Antibody side chains against a surface loop of 8-oxo-dGTP diphosphatase

A phenylalanine on a surface loop was the most distinctive residue of this site on 8-oxo-dGTP diphosphatase from Spirochaetota. The binder was an antibody Fv, and each mutant was made from, and compared with, the best design so far. All structures and outcomes described here were computed predictions, and none was tested by experiment.

Target sequence: MQRISTAGIARRGSKYLLALRKPGTSIGESWEFPGGKARFGEPPEEALKREFFEEFQIHILVGRMIFHGSFSNRGTDYELQAFDIKILGDGFTLAEHQKIGWFTLDEMIRLSMADSDRSILEFLRNKPVTI

Starting design: VH: EVQLVQSGAEVKKPGASVKVSCKASGYTFTYDSIHWVRQAPGQGLEWIGYIYPGNGYTTYRRKFQGRVTMTADTSTSTVYMELSSLRSEDTAVYYCARAEYTPKRSGIFDYWGQGTLVTVSS VL: DVQVTQSPSSLSASVGDRVTITCRSSQSLLDDDGDNRLSWYLHKPGKAPQLLIYEASTRASGVPDRFSGSGSGTDFTLTISSLQPEDFATYYCQQSEESPATFGQGTKVEIK

Predicted complex (target, then binder):
């Protein structure tokens, strides 16, 4: 059984929510789609809600899973599940991240991101655009 | 008080399917997961998988993947576990158990059903 | 899969005895918060299992204080300080740090 990692995909127009990890992590400064690991017996959508509350003190509605992949990190295999989300509320209080930002897909090309987050980016870039 | 009440004993032939029900009461059905655990004669306890009625999420132990299906009916607060392609080694008492949904308690089975004996024989 | 192994497999005891059961895990059960993801259950034939201890040492609601749990990481102990007639049963440890959840093989506590 793989461990499960979750990611939330929030949109505002053509822009997507990313968060910048604080310095001193294993890979330095890196932008990511926010989320986190699910625990045993914790449904992935509920883990995503918990992670957003813990990291940002905001509530979310979790929609459908839009990307499903896998990756390895430091010898551990993960199943990656990315969900559409809607943010409920208007304030972010940051815990484990330096800052948040809203980026277009083209802007993300220039950002430092982990391979797993780049997989989500490539998926989003290859979808037909809907206005 | 929290109660989990299961359907009655079943006798099945090899190759058949069985569907065991687990009716929950005394708590908000959609807030907590229901796990299934079985005990074959003379054996220990074996975890099968769980369902989260809040959104229908399921996961199954690998050996049961493809043979087990769990569903939930929120209108009756009932979970079902269906096990197909039955074999004699599937003879066991099947338990449903509640796990409170929180990070500290997500794998802790605090209330259990009374058990359902499923016998698979010719 | 994470393996948990109990010792002994069975024991005979009298009412009033102190009973100790051990559980060893093939890997650490400490989670990211420093909590041990280990639980203990009591099981009698024809009855549902009953949660006794969770997080290695926390007594479940309504469980008498003669039951205590200890240990951390890979080695855990359930202690019954003064065995009562209703305590003759099979006891299981269970880990929930990794999927699938796994149980020890059981320890049967019998009347001497």
């Amino acid at each position: 059984m793989q461990r499960i990692s979750t990611a939330g995909i929030a949109r505002r127009g053509s822009k997507y929510l990313l968060a910048l990890r604080k310095p001193g992590t294993s890979i330095g400064e890196s932008w990511e789609f926010p989320g986190g690991k699910a625990r045993f017996g914790e449904p992935p959508e509920e883990a995503l809600k918990r992670e957003f509350f813990e990291e940002f003190q905001i509530h979310i509605l979790v929609g459908r899973m839009i990307f499903h992949g896998s990756f390895s990190n430091r010898g551990t295999d993960y199943e990656l599940q990315a969900f559409d989300i809607k943010i409920l509320g208007d304030g972010f209080t940051l815990a484990e991240h330096q800052k948040i930002g809203w980026f277009t897909l083209d802007e993300m090309i220039r950002l430092s991101m982990a391979d797993s987050d780049r997989s989500i980016l490539e998926f989003l870039r290859n979808k037909p655009v809907t206005i | 008080e929290v109660q989990l009440v299961q359907s009655g004993a079943e006798v099945k032939k090899p190759g058949a399917s069985v569907k065991v029900s687990c009716k929950a009461s005394g708590y908000t059905f959609t807030y907590d997961s229901i796990h299934w655990v079985r005990q074959a004669p003379g054996q220990g306890l074996e975890w099968i998988g769980y369902i989260y009625p809040g959104n229908g999420y399921t996961t199954y132990r690998r050996k049961f993947q493809g043979r087990v299906t769990m569903t939930a009916d929120t209108s009756t607060s009932t979970v079902y576990m269906e096990l197909s392609s039955l074999r004699s080694e599937d003879t066991a008492v099947y338990y449903c158990a509640r796990a409170e949904y929180t990070p500290k308690r997500s794998g802790i089975f605090d209330y259990w059903g009374q058990g359902t004996l499923v016998t698979v024989s010719s | 899969d994470v393996q948990v192994t109990q010792s002994p497999s069975s024991l005979s005891a009298s009412v009033g005895d102190r009973v100790t059961i051990t559980c060893r895990s093939s890997q650490s059960l400490l989670d990211d918060d420093g909590d041990n993801r280990l639980s203990w259950y009591l099981h009698k034939p024809g009855k549902a299992p009953q949660l006794l201890i969770y997080e290695a040492s926390t007594r479940a609601s309504g469980v008498p204080d003669r039951f205590s749990g200890s240990g951390s990481g890979t080695d855990f102990t359930l202690t019954i300080s003064s065995l009562q007639p209703e305590d003759f049963a099979t006891y299981y440890c269970q880990q929930s740090e990794e999927s699938p959840a796994t149980f020890g093989q059981g320890t049967k506590v019998e009347i001497k």

Antibody residues carry the prefix H: or L: for the heavy or light chain and are numbered sequentially along each chain. Residues without a prefix belong to the target.

In the starting model, Phe40 lay among H:His35, H:Trp47, L:Ser96, L:Ser99 and L:Ala101. The target's loop continued through Gly41, Glu42 and Pro43 into a helix bearing Pro44, Glu45 and Glu46, a stretch covered largely by heavy-chain tyrosines. On the light chain, L:Asp33 formed a salt bridge with Arg39, and L:Glu98 with Arg3.

The first mutant, H:P103E, replaced a CDR-H3 proline that rested against Arg50. Predicted binding was essentially unchanged, and the starting design was kept. The glutamate touched Arg39, Glu42 and Arg50 but formed no salt bridge. Any attraction to the arginines may have been offset by the nearby acid.

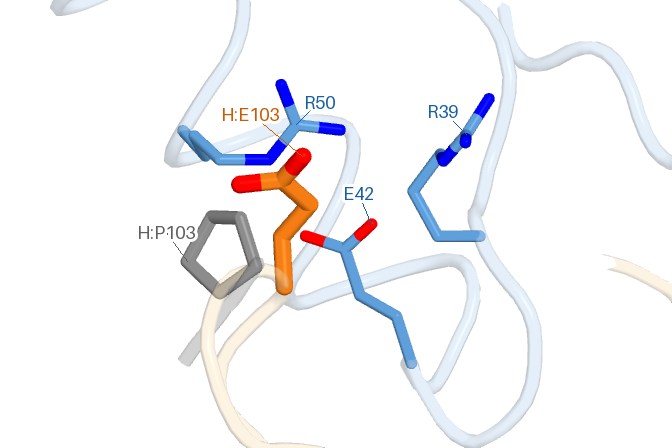
H:P103E beside Arg39, Glu42 and Arg50, with the old side chain in gray, the new one in orange and target residues in blue. Here and below, any dashes link polar atoms that lie close in one sampled model; a bond that most other predictions lack is treated as absent in the text.

Also in CDR-H3, H:Y101L exchanged a tyrosine that lay against Glu42, Pro43 and Glu46. Predicted affinity was much higher, and this became the best design so far. Leucine kept the contacts with Pro43 and Glu46, while H:Tyr50 now reached Pro43 as well. A smaller, branched hydrocarbon probably fitted against the proline ring more easily than a broad aromatic group, letting its neighbors settle closer.

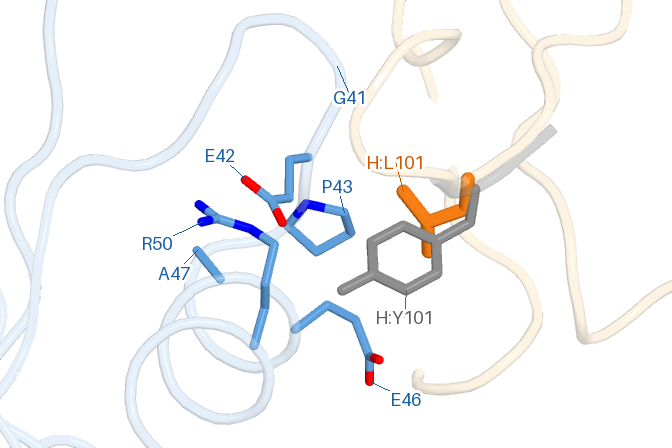
H:Y101L with the target's Glu42, Pro43 and Glu46.

In CDR-H1, H:S33L enlarged a serine that only grazed Gly41. The swap was predicted to weaken binding greatly and was dropped. The leucine pressed on Gly41 and Pro43, and H:Tyr50 lost its contact with Pro43. Although the new residue touched more of the target, its bulk may have crowded a closely fitted surface.

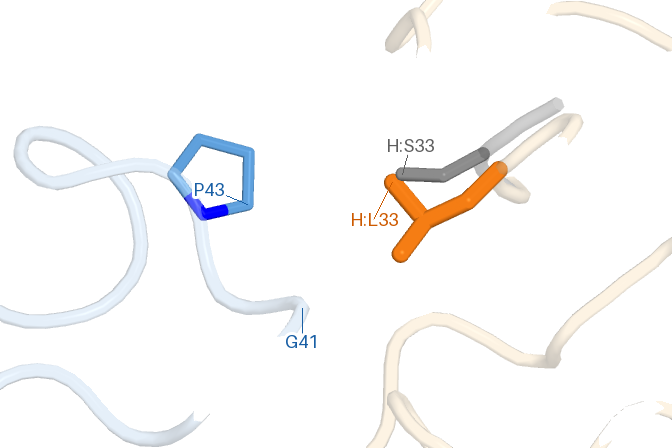
H:S33L with the target's Gly41 and Pro43.

The double mutant H:L101F/L:S99L altered the leucine on Pro43 and Glu46 together with a CDR-L3 serine beside Phe40. Predicted binding was sharply reduced, and neither swap was kept. The antibody could not be placed reliably on the target, so no new contacts could be read. Both side chains had grown, and either might have obstructed the fit.

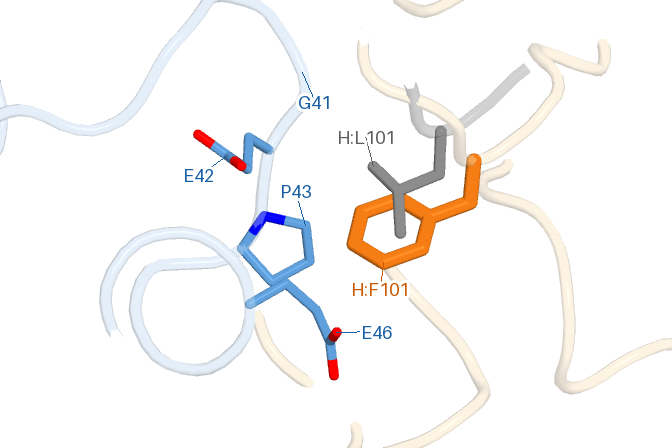
H:L101F, one swap of the pair, with Gly41, Glu42, Pro43 and Glu46.

H:L101D put an acid in place of that same leucine against Pro43 and Glu46. Predicted affinity was far lower, so leucine stayed. This mutant also gave no trustworthy arrangement of the complex. Aspartate would have removed the hydrophobic surface facing Pro43 and brought negative charge toward Glu42 and Glu46, both plausible penalties.

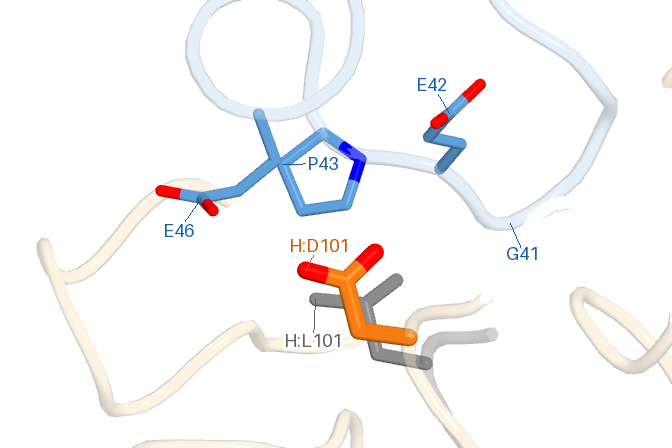
H:L101D with the target's Glu42, Pro43 and Glu46.

In CDR-H2, H:Y57T shortened a tyrosine that spanned Pro43 and Pro44. This was predicted to diminish binding, and the tyrosine was retained. Threonine reached only Pro43, and H:Tyr50 slipped off that proline, although L:Glu97 gained a salt bridge with Arg3. Aromatic faces pack well against proline rings, and threonine was probably too small to cover the pair.

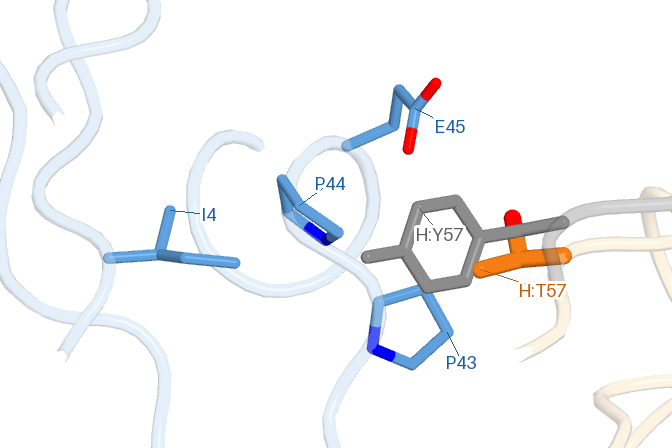
H:Y57T with the target's Pro43, Pro44 and Glu45.

H:H35L/H:N55S changed a CDR-H1 histidine that touched Phe40 and a CDR-H2 asparagine that hydrogen-bonded to Glu45. Predicted affinity was lower, and the pair was set aside. H:Leu35 still met Phe40, but H:Ser55 made no lasting contact. Elsewhere, H:Ser33 and H:Tyr50 gained hydrogen bonds to the backbone of Gly41 and Glu42, respectively, while H:Ser106 lost its bond to the Phe40 backbone and H:Leu101 left Pro43. The missing bond to Glu45 or the shifted seating of the loop could have been responsible, and the effects of the two swaps could not be separated.

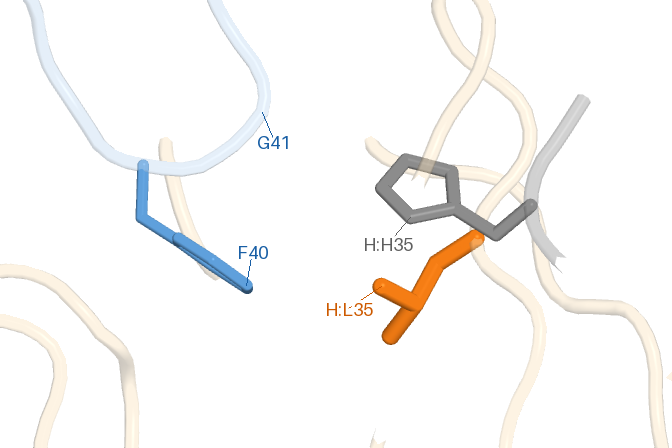
H:H35L, one swap of the pair, with Phe40 and Gly41.

H:Y50S removed the CDR-H2 ring that lay over Gly41 and Pro43. It was predicted to weaken binding severely and was not carried forward. No dependable model of the complex emerged. Because glycine has no side chain, a flat ring can approach its backbone closely, and serine presumably left that space unfilled.

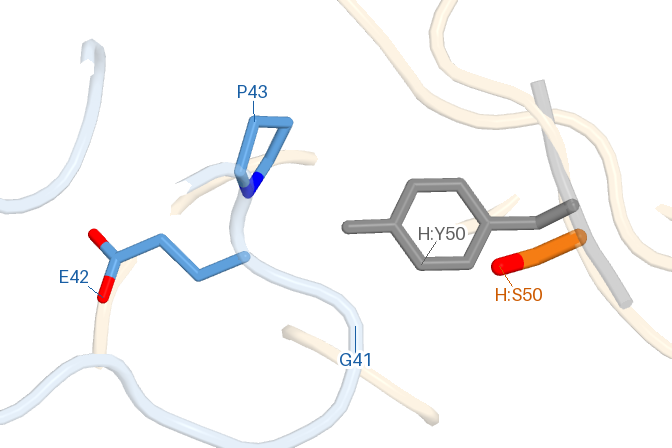
H:Y50S with the target's Gly41, Glu42 and Pro43.

H:S33P returned to the CDR-H1 serine at the edge of Gly41. Predicted binding was improved, and the mutant, now carrying H:S33P/H:Y101L, became the best design so far. Proline likewise only brushed Gly41, and H:Tyr50 lost its contact with Pro43, so the contacts did not explain the gain. Proline may have steadied the antibody loop without the bulk of leucine. Since both swaps at this position took H:Tyr50 off Pro43, that contact alone was a poor guide to the outcome.

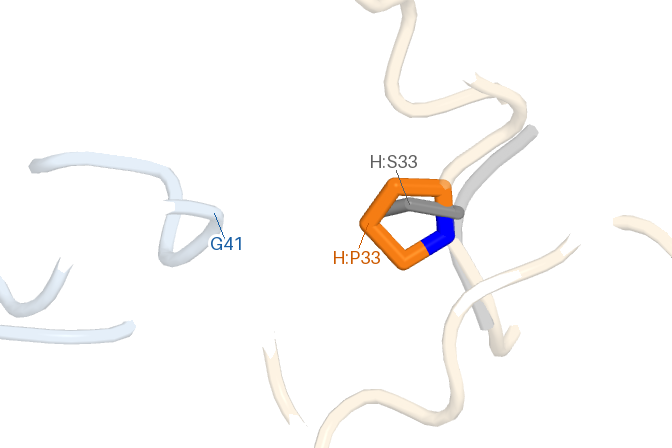
H:S33P with the target's Gly41.

H:Y57R/L:S99P replaced the tyrosine across Pro43 and Pro44 and the serine beside Phe40. Together the swaps were predicted to diminish binding, and both were discarded. Arginine kept contact with the two prolines and added a salt bridge to Glu45, while L:Pro99 touched Met1 and Phe40. Other gains included a salt bridge from L:Asp32 to Lys37, but L:Ser96 came away from Phe40. Losing the aromatic face or disturbing the pocket around Phe40 may have outweighed the new charge pairs, which often contribute little when exposed to water.

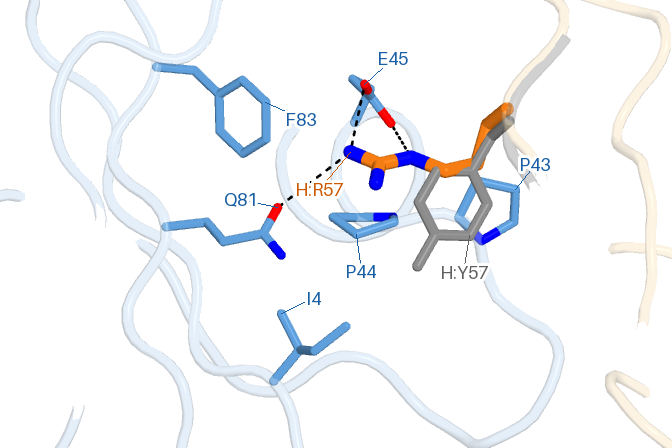
H:Y57R, one swap of the pair, with Pro43, Pro44 and Glu45.

H:Y31K/H:S106Y changed a CDR-H1 tyrosine with no stable target contact and the CDR-H3 serine that hydrogen-bonded to the Phe40 backbone. The combination was predicted to boost binding, and both swaps entered the best design so far. H:Lys31 had no lasting contact either. H:Tyr106 gave up the backbone bond but lay along Arg39, Gly41 and Glu42 and hydrogen-bonded to Glu42. This broader coverage was a plausible source of the gain, although neither swap was tested alone.

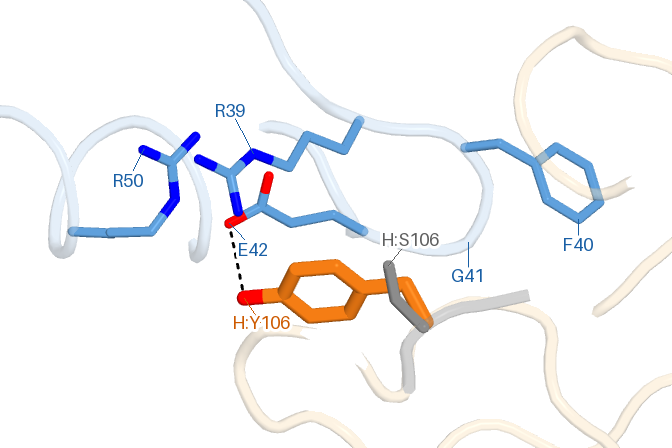
H:S106Y, one swap of the pair, with Arg39, Phe40, Gly41 and Glu42.

H:L101F was then made by itself, at a leucine that by now touched Glu42, Pro43 and Glu46. Predicted affinity was much lower, and leucine remained. Phenylalanine met the same residues, and the only loss elsewhere was between L:Ser99 and Met1, so the contacts explained little. Together with the earlier comparison against tyrosine, the result suggested that an aromatic ring was too large or too rigid for this spot.

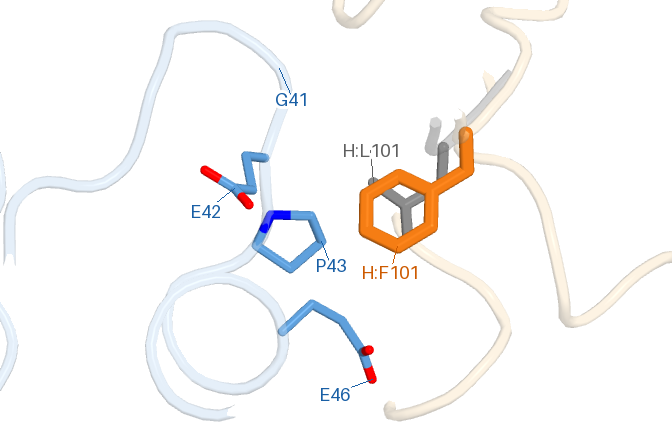
H:L101F with the target's Gly41, Glu42, Pro43 and Glu46.

H:Y106F took the hydroxyl from the tyrosine that covered Arg39, Gly41 and Glu42 and hydrogen-bonded to the last of these. Predicted binding was about the same, and tyrosine was kept. Phenylalanine preserved the packing without the hydrogen bond, implying that whatever this position contributed came mainly from the ring.

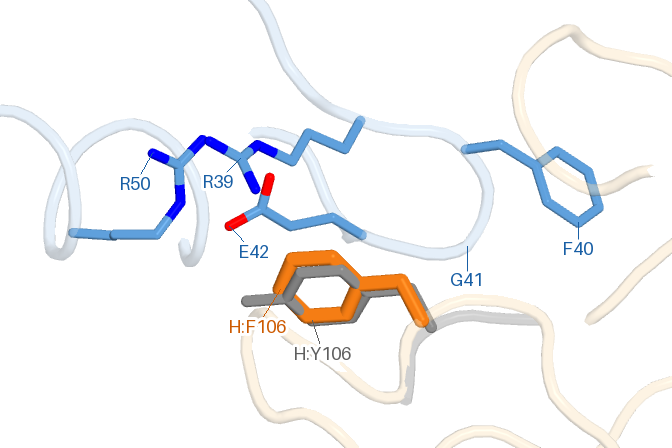
H:Y106F with the target's Arg39, Gly41 and Glu42.

In CDR-L3, L:E98H replaced the glutamate paired with Arg3. The swap left predicted affinity practically unchanged and was not adopted. Histidine found no steady partner, L:Ser96 and L:Ser99 drew away from Phe40, and H:Trp47 gained contact with Met1. The salt bridge to Arg3 therefore seemed dispensable.

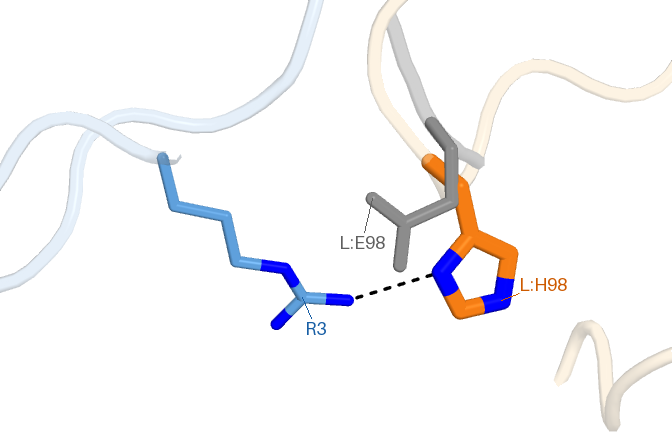
L:E98H with the target's Arg3.

The best design overall carried H:Y31K/H:S33P/H:Y101L/H:S106Y and an unaltered light chain. Its predicted affinity was far higher than that of the starting design, and its interface was modelled with confidence.

Final design: VH: EVQLVQSGAEVKKPGASVKVSCKASGYTFTKDPIHWVRQAPGQGLEWIGYIYPGNGYTTYRRKFQGRVTMTADTSTSTVYMELSSLRSEDTAVYYCARAELTPKRYGIFDYWGQGTLVTVSS VL: DVQVTQSPSSLSASVGDRVTITCRSSQSLLDDDGDNRLSWYLHKPGKAPQLLIYEASTRASGVPDRFSGSGSGTDFTLTISSLQPEDFATYYCQQSEESPATFGQGTKVEIK

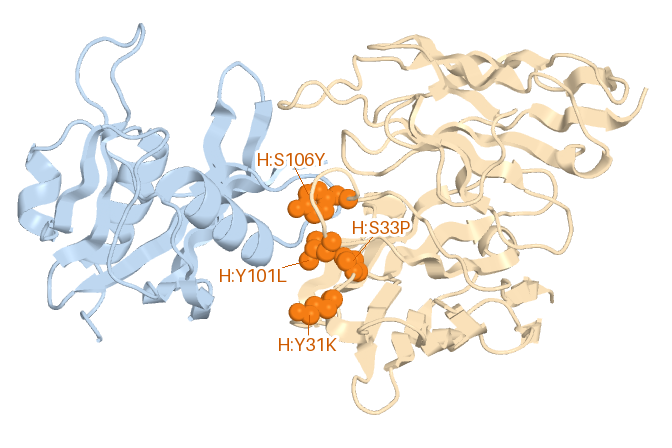
The whole final complex, with the target in pale blue, the antibody in pale orange and the side chains that differ from the start as orange spheres.

The predictions favored a binder that enclosed Phe40 and fitted closely along the target from Arg39 to Glu46. The clearest preference was for leucine at H:101, facing Pro43 and its neighboring glutamates, over either an aromatic ring or an acid. Tyrosines were favored at H:50 over Gly41 and at H:57 across Pro43 and Pro44, and a compact proline suited H:33. At H:106, in the presence of H:Lys31, either tyrosine or phenylalanine served. H:His35, H:Asn55 and L:Ser99 seemed worth keeping, though they were changed only in double mutants, whereas H:103 and L:98 tolerated the swaps tried. The changes to avoid were added bulk at H:101, a side chain as large as leucine at H:33, small residues in place of H:Tyr50 or H:Tyr57, and negative charge at H:101 beside Glu42 and Glu46. Across this site, predicted binding appeared to depend more on side-chain shape than on extra salt bridges or hydrogen bonds.